# Shaping a minibinder against a CheC-like protein

The target is a CheC-like domain-containing protein from Pseudoalteromonas, and the binder is a 75-residue helical miniprotein.

Target sequence: MSKTNLLTELEQDYLVELFNIGIGKAADSLSQIVNQEIILSVPTVEYITIDDLNKKMAEHQDICSVSQSVQGTFSANSMLLFPEESSLEIVKKMLGEGYSNETIAELHQEGFTEIGNIVLNACIGSLGQSFQEEFKVGLPSYQIGSISKVLQTQEQENILFIRINLMLSESKVHGYLVFLLESLSFLQFKNMLNKMINGLLS

Starting binder: GVDVEKEMEEMKEEAKKVAKEKSPPEGKMLLKLVYLVLNFLENYLSSGSGGLSDEELVDYVKRRFSKIIDIFRKK

Predicted starting complex, target first:
Amino acid sequence: MSKTNLLTELEQDYLVELFNIGIGKAADSLSQIVNQEIILSVPTVEYITIDDLNKKMAEHQDICSVSQSVQGTFSANSMLLFPEESSLEIVKKMLGEGYSNETIAELHQEGFTEIGNIVLNACIGSLGQSFQEEFKVGLPSYQIGSISKVLQTQEQENILFIRINLMLSESKVHGYLVFLLESLSFLQFKNMLNKMINGLLS
Amino acid sequence: GVDVEKEMEEMKEEAKKVAKEKSPPEGKMLLKLVYLVLNFLENYLSSGSGGLSDEELVDYVKRRFSKIIDIFRKK
């Protein structure tokens, strides 16, 4: 009883499959736009608290985040999180070698914002398809800083925590997709998720 | 209201002109970023109900586009 995970194994497996479909579409889109092979995968999906998220991310000095509000049957704040060094490495490889570090640094925010936009919208789209819901999605917002700074305006306690592996060229980096939900929205999310899973088993 | 397809084509055309004034690697980098920003607009519009007007979306995309163009023009 020392761990509280509000997702069953079946729910976690369903979400992993669902997010791999969305993240695969994101990878295809990114690869075609930048003419480079980008592979994205989701190994795990779990429930955590905001305290758990702070602890999990505390080892990183600065986190790059792109967030978008999600409104529908339930509401969430969605965020793509990458350690700053990882996001810079990704952006540098996307733009290619031979460019000045100053040019890449100036464009890092713009590049990472678009990666976040593509990944977030593809994953939200997969949720919408599964739940037969058209979510209203806000404009992307970029932030950089410690995890506590990135989260300081967030009031939600329930986190759907998604690990992301990104492979580009010979680099493998790890990122995170989080959905932050208030208790009522998390309950609504669970109800919809259970409805979909029970429909598949009957 | 705003003609989204016309605005997108104008941004593409301007980006191509600026890219031609740059070295091939810089021109390719500019176009990658512009096409990423335009892909956002296309995806948002195709989803149907994003909660923002066409005018708000185009204004957002044009601001992002202008920032990218300005970076490439200063060097």
């Amino acid at each position: 009883m020392s761990k509280t995970n509000l997702l069953t194994e079946l729910e976690q497996d369903y979400l992993v499959e669902l997010f791999n479909i969305g993240i695969g579409k994101a990878a295809d889109s990114l690869s075609q736009i930048v003419n480079q092979e980008i592979i994205l995968s989701v190994p795990t999906v779990e429930y955590i608290t905001i305290d758990d998220l702070n602890k999990k991310m505390a080892e990183h000095q600065d986190i790059c985040s792109v967030s978008q509000s999600v409104q529908g049957t339930f509401s969430a704040n969605s965020m793509l999180l990458f350690p700053e060094e990882s996001s810079l490495e990704i952006v540098k490889k996307m733009l290619g070698e031979g460019y000045s570090n100053e040019t890449i640094a100036e464009l890092h925010q713009e590049g990472f914002t678009e990666i976040g936009n593509i990944v977030l919208n593809a994953c939200i789209g997969s949720l919408g398809q599964s739940f037969q819901e058209e979510f209203k999605v806000g404009l992307p917002s970029y932030q950089i800083g410690s995890i506590s700074k990135v989260l300081q305006t967030q009031e939600q306690e329930n986190i759907l925590f998604i690990r992301i592996n990104l492979m580009l060229s010979e680099s493998k980096v790890h990122g995170y997709l989080v959905f932050l939900l208030e208790s009522l929205s998390f309950l609504q999310f669970k109800n919809m998720l259970n409805k979909m899973i029970n429909g598949l088993l009957s | 209201g705003v003609d989204v397809e016309k605005e997108m084509e104008e941004m593409k055309e301007e980006a191509k002109k600026v890219a031609k004034e740059k070295s091939p690697p810089e021109g390719k980098m500019l176009l990658k970023l512009v096409y990423l920003v335009l892909n956002f607009l296309e995806n948002y519009l195709s989803s149907g109900s994003g909660g923002l007007s066409d005018e708000e979306l185009v204004d957002y995309v044009k601001r992002r586009f202008s920032k990218i163009i300005d970076i490439f023009r200063k060097k």

All structures and outcomes here are computed, so each verdict reflects a predicted interface score and not a measured affinity.

The starting binder lies against the target mainly with its second and third helices. On helix 2, Met29 and Leu33 meet the target's Leu95 and Leu107, Leu36 and Phe40 fill the middle of the interface, and Tyr44 hydrogen-bonds to the backbone of target Val137. On helix 3, Arg64 and Lys67 pair with target glutamates. Each variant is made from the best design so far, called the baseline, and compared with it.

Variant 1. The swap is leucine 36 to methionine, on helix 2, where the leucine rests against target Ile33 and Glu114. The modelled interface is essentially unchanged, and the swap is set aside. Methionine touches the same residues, so here one hydrophobic side chain seems simply to stand in for another.

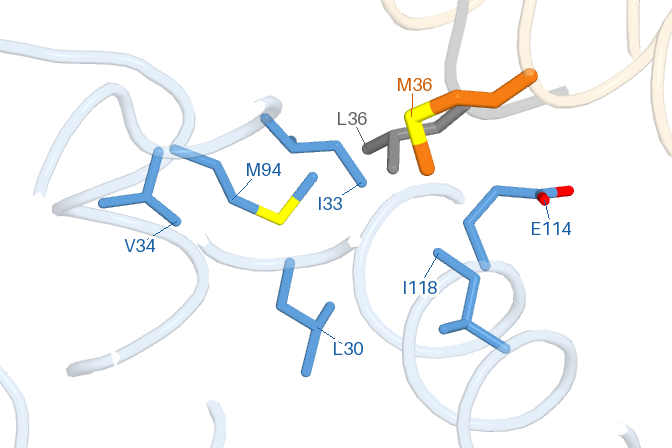
Leucine 36 to methionine, with the old side chain gray, the new one orange, and target residues including Ile33 and Glu114 blue. Each close-up shows one of several predicted models, with close polar atoms joined by dashes; the text follows the consensus of the predictions, so the two can differ.

Variant 2. The same site beside target Ile33 and Glu114 takes a charge: leucine 36 to lysine. The modelled interaction gets weaker, so leucine stays. The binder cannot be placed reliably, leaving no new contacts to read. Lysine could in principle pair with Glu114, but burying its charge among nonpolar neighbours probably costs more.

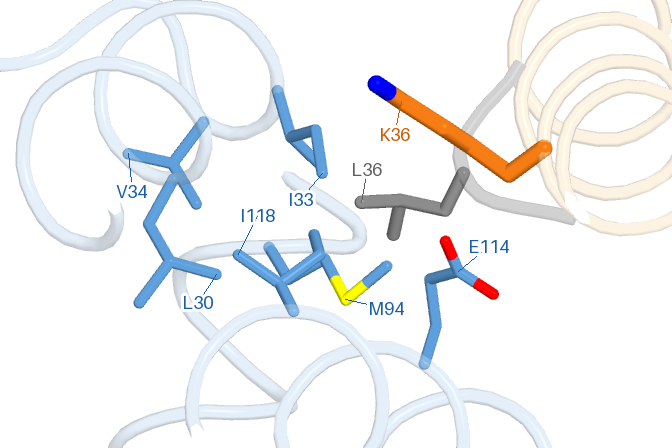
Leucine 36 to lysine, near target Leu30, Ile33, Glu114 and Ile118.

Variant 3. Phenylalanine 40 to arginine replaces a helix 2 ring that lies against target Asn117, Leu139 and Pro140. This variant is inferior by the score and is dropped. Its binding position is uncertain, but a flexible, charged side chain is likely a poor substitute for a flat ring on this uncharged patch.

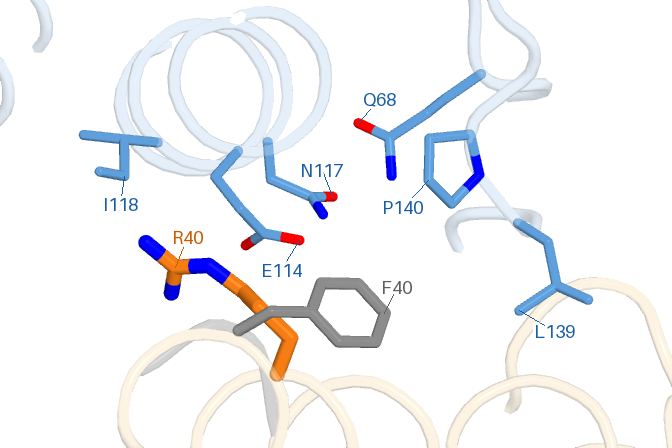
Phenylalanine 40 to arginine, near target Asn117, Leu139 and Pro140.

Variant 4. Valine 37 to histidine changes a helix 2 residue that only grazes target Glu114. The score holds about level, and valine remains. Histidine hydrogen-bonds to Glu114, and binder Tyr44 gains bonds to target Gln68 and the Gly138 backbone. However, binder Leu33 leaves target Leu95 and Leu107, and binder Phe40 leaves target Leu139, so gains and losses may cancel.

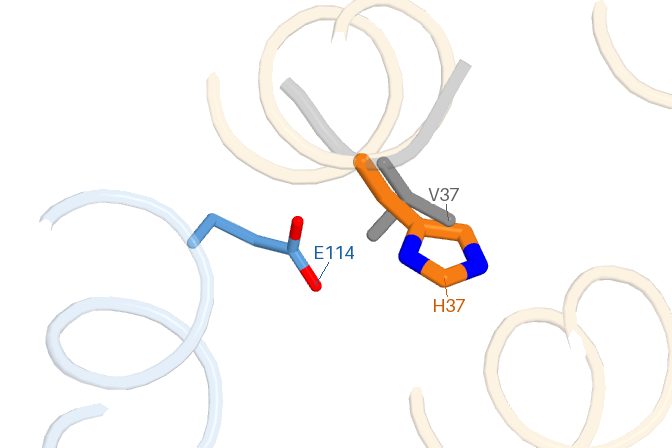
Valine 37 to histidine, beside target Glu114.

Variant 5. Serine 49 to phenylalanine falls in the loop between helices 2 and 3, where serine skims target Glu134, Phe135 and Lys136. The modelled interface improves greatly, and this becomes the baseline. The ring settles against target Asn121, Ile124, Gly125 and Val137. Binder Leu36 and Asn39 also reach target Ile118, while Phe40 trades target Leu139 for Asn121. The likely gain comes from covering a largely nonpolar patch that serine is too small to fill.

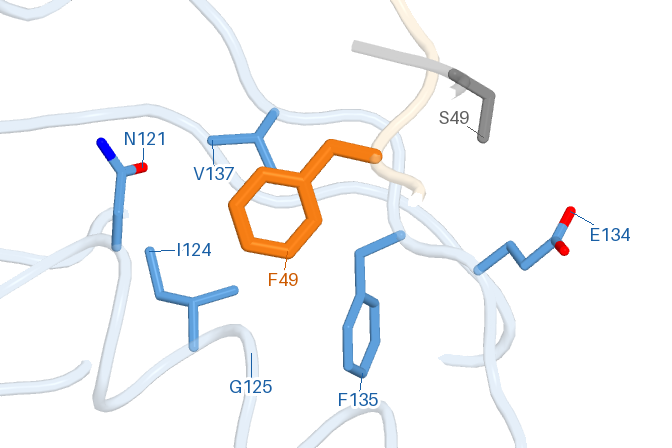
Serine 49 to phenylalanine, with target Asn121, Ile124, Gly125 and Val137.

Variant 6. Three swaps come together: methionine 29 to valine, lysine 32 to arginine and glycine 50 to asparagine. On helix 2, Met29 touches target Leu95, Tyr99 and Leu107, while Lys32 meets Val34 and Leu95 and bonds to the Met94 backbone. In the loop, Gly50 pairs backbone to backbone with target Phe135 and Val137. The modelled interaction barely changes, and none is kept. Valine loses Leu107, as does binder Ile71, and arginine exchanges its Leu95 contact for a bond to the Val34 backbone. Asparagine preserves the pairing and touches target Lys136. These small trades plausibly balance.

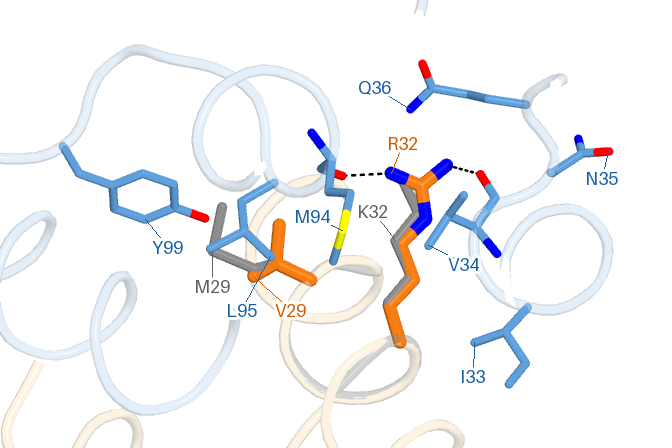
Lysine 32 to arginine and methionine 29 to valine, with target Val34, Met94, Leu95 and Tyr99.

Variant 7. This variant combines asparagine 39 to aspartate, tyrosine 44 to glutamate and arginine 64 to glutamate. On helix 2, Asn39 touches target Ile33 and Ile118, and Tyr44 bonds to the Val137 backbone. On helix 3, Arg64 forms salt bridges with target Glu110 and Glu114. The modelled interface deteriorates sharply, and the set is discarded. No dependable arrangement emerges. Repulsion between the new Glu64 and the target's glutamates is a reasonable suspect, though the other added acids could share the blame.

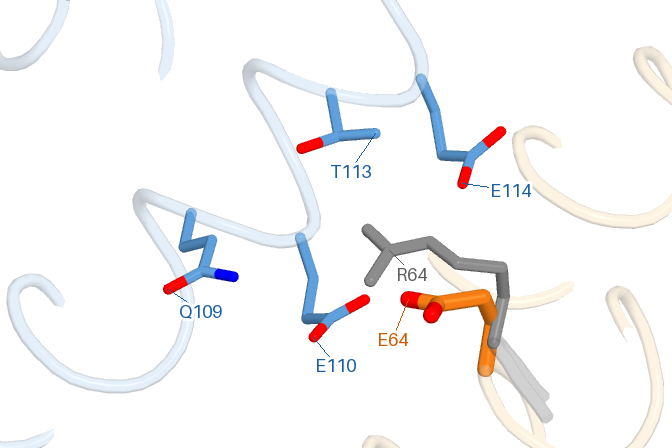
Arginine 64 to glutamate, with target Glu110, Thr113 and Glu114.

Variant 8. The swaps are asparagine 39 to leucine, glycine 51 to asparagine and arginine 64 to leucine. Asn39 sits by target Ile33 and Ile118, loop residue Gly51 brushes target Lys136, and Arg64 holds the glutamates. By the score the result is inferior, so the baseline stands. Leu39 adds target Ser29, and Asn51 bonds to the Val137 backbone as binder Gly50 loses its own bond there. Leu64 hardly reaches the target. The missing salt bridges may outweigh the gains, but no swap is isolated.

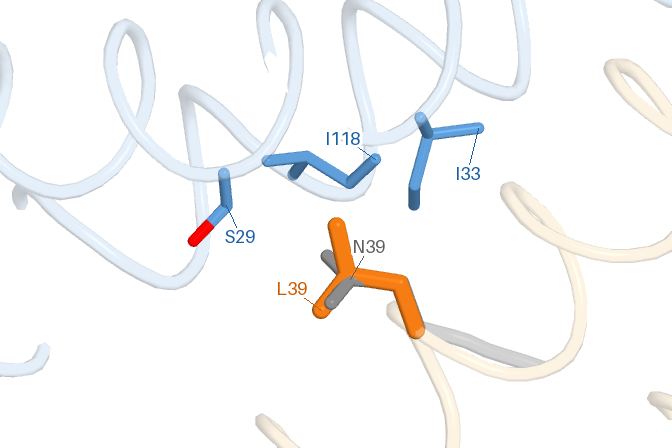
Asparagine 39 to leucine, with target Ser29, Ile33 and Ile118.

Variant 9. Valine 37 to leucine joins glycine 50 to aspartate and glycine 51 to serine. Val37 now rests on target Glu114, Gly50 pairs with target Phe135 and Val137, and Gly51 lies near Lys136. The modelled interaction weakens, and the swaps are left behind. Leu37 keeps its contact, while Asp50 touches target Glu134 and Lys136 but loses the Val137 bond. Ser51 finds no lasting partner, and binder Met29 shifts from target Leu107 to Glu97. Replacing both glycines may restrict the loop shape needed for pairing.

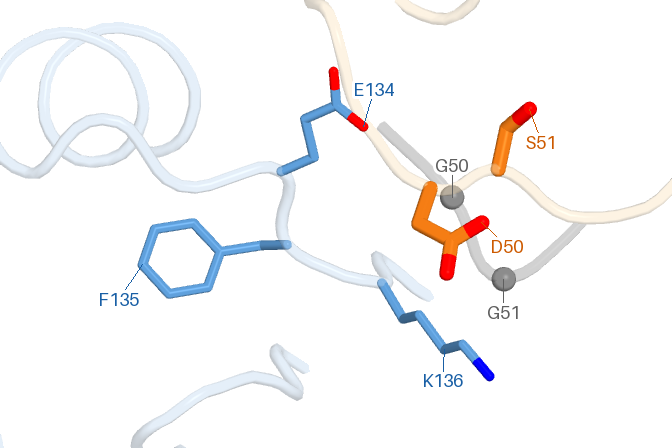
Glycine 50 to aspartate and glycine 51 to serine, with target Glu134, Phe135 and Lys136.

Variant 10. Lysine 74 to asparagine alters the end of helix 3, where lysine forms a salt bridge with target Glu106. The modelled interface is about as good as before, and lysine is retained. Asparagine makes no consistent contact, suggesting that this peripheral bridge contributes little.

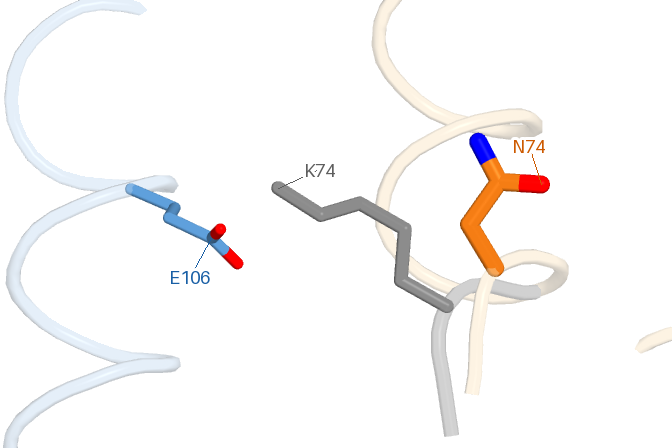
Lysine 74 to asparagine, beside target Glu106.

Variant 11. Leucine 36 to methionine returns, now on the Phe49 baseline, where leucine touches target Ile33, Glu114 and Ile118. The modelled interaction gets stronger, and the swap is carried forward. Methionine keeps those neighbours and extends to target Leu30 and Ile115. Elsewhere, binder Lys75 gains target Thr103, while Phe49, Ile71 and Lys74 shed contacts. Since this swap was neutral earlier, Phe49 may seat helix 2 so that the flexible methionine can reach deeper.

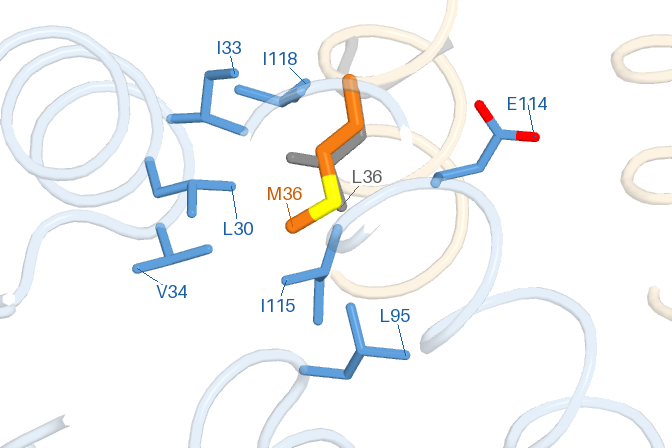
Leucine 36 to methionine, with target Leu30, Ile33, Ile115 and Ile118.

Variant 12. Phenylalanine 40 to valine puts a small branched side chain where the ring meets target Asn117, Asn121 and Pro140. The modelled interface deteriorates, so the ring stays. Valine reaches only Asn117. Binder Phe49 regains Asn121 and Lys74 recovers its salt bridge, but these apparently cannot repay the lost coverage.

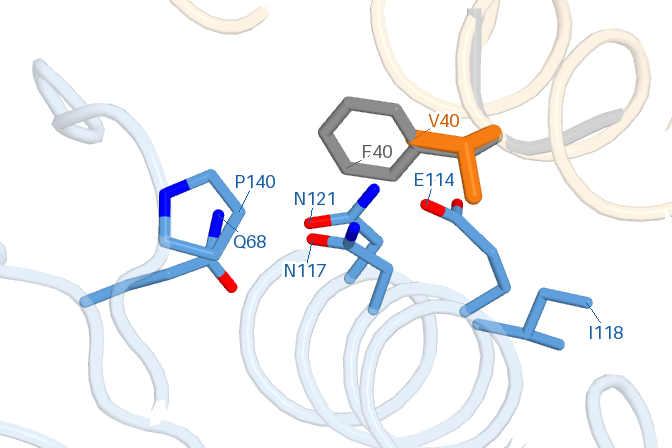
Phenylalanine 40 to valine, with target Asn117, Asn121 and Pro140.

Variant 13. On helix 3, tyrosine 60 to methionine replaces a residue that lies over target Leu139 and Pro140 and hydrogen-bonds to Asn117. The variant is inferior by the score and is not kept. Methionine preserves the nonpolar contacts but loses the bond, which suggests that tyrosine's hydroxyl, and perhaps its rigid ring, matters here.

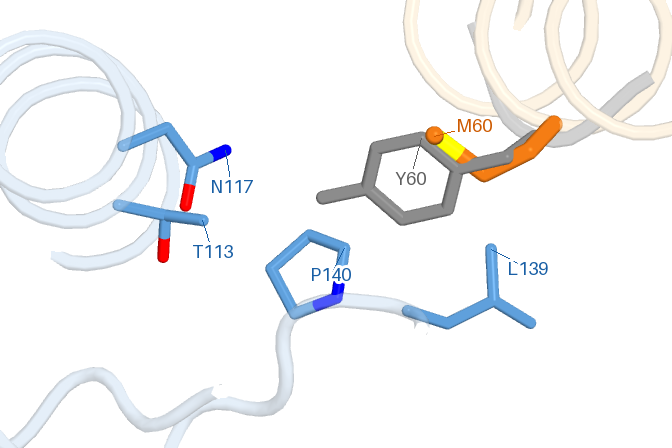
Tyrosine 60 to methionine, with target Asn117, Leu139 and Pro140.

Variant 14. Helix 2 takes three swaps: glutamate 26 to leucine, phenylalanine 40 to tryptophan and asparagine 43 to serine. Glu26 and Asn43 make only glancing contact with target Gly98 and Ser29 respectively, while Phe40 meets target Asn117, Asn121 and Pro140. The modelled interface improves, and all three enter the baseline. Tryptophan keeps the ring's contacts and adds target Ile118, Ser43 hydrogen-bonds to Asn121, and Leu26 has no stable partner. Binder Leu52, Ile71 and Lys75 also pick up target Gly138, Leu107 and Glu106 respectively. A larger ring and a smaller neighbour may fit well together, though the credit cannot be divided.

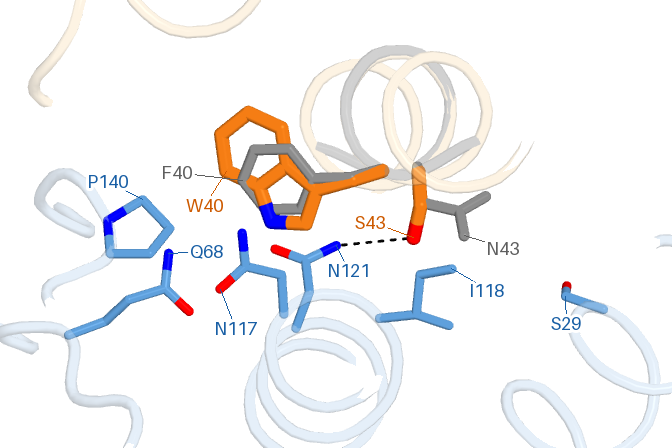
Phenylalanine 40 to tryptophan and asparagine 43 to serine, with target Asn117, Ile118, Asn121 and Pro140.

Variant 15. Tryptophan 40 to arginine is combined with two loop swaps, glycine 48 to arginine and phenylalanine 49 to serine. Trp40 covers target Asn117, Ile118, Asn121 and Pro140, Gly48 grazes Glu134, and Phe49 lies on Ile124, Gly125 and Val137. The modelled interaction gets much weaker, and the baseline is retained. The binder shifts position, and its Lys32 loses target Val34 and Leu95. Arg40 keeps Asn117 and forms a salt bridge with target Glu114, but Arg48 scarcely meets Lys136 and Ser49 holds nothing steadily. Losing both rings probably costs far more than the bridge returns.

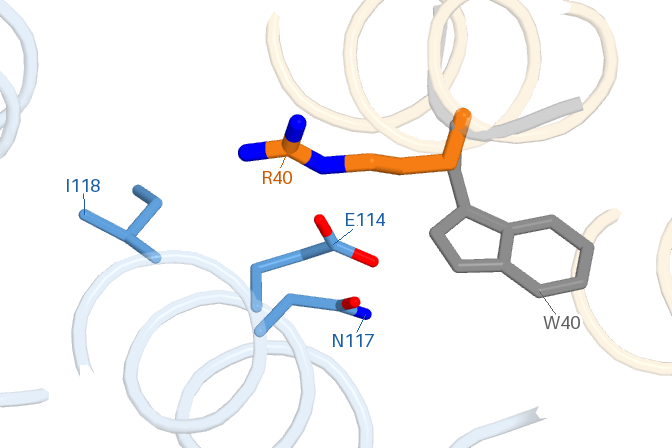
Tryptophan 40 to arginine, with the old binder laid onto the new pose beside target Glu114, Asn117 and Ile118.

The best design is variant 14, which is far superior to the start by the score and has a confidently predicted interface. It carries Leu26, Met36, Trp40, Ser43 and Phe49.

Final binder: GVDVEKEMEEMKEEAKKVAKEKSPPLGKMLLKLVYMVLNWLESYLSSGFGGLSDEELVDYVKRRFSKIIDIFRKK

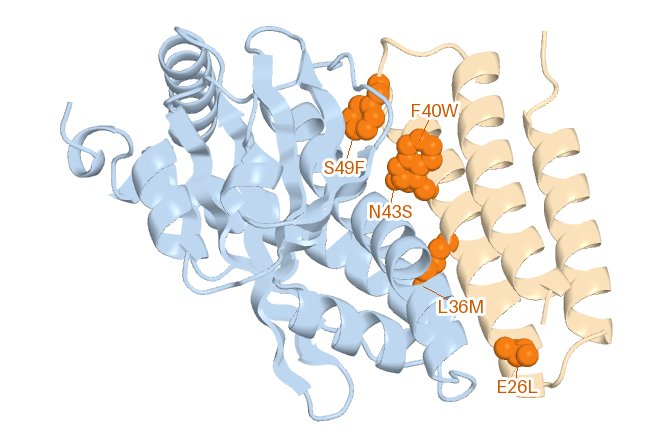
The final complex, with the target pale blue, the binder pale orange and side chains that differ from the start as orange spheres.

The predictions favor a binder that covers this target's nonpolar patches with large side chains. That means phenylalanine at binder position 49 against target Ile124, Gly125 and Val137, and an aromatic ring at 40 by target Asn117 and Pro140, with tryptophan accompanied by Ser43 in the best design. Position 36 suits a hydrophobic residue, preferably methionine once Phe49 is present.

Around that core, the predictions favor keeping the binder's polar anchors: Tyr60 bonded to target Asn117, Arg64 facing Glu110 and Glu114, and Tyr44 and a glycine-rich loop bonded to the target strand around Val137. The evidence for Arg64, Tyr44 and the glycines comes only from combined swaps. The changes to avoid are a positive charge at 36 or 40, a small side chain at 40 or 49, and probably an acid facing the target's glutamates.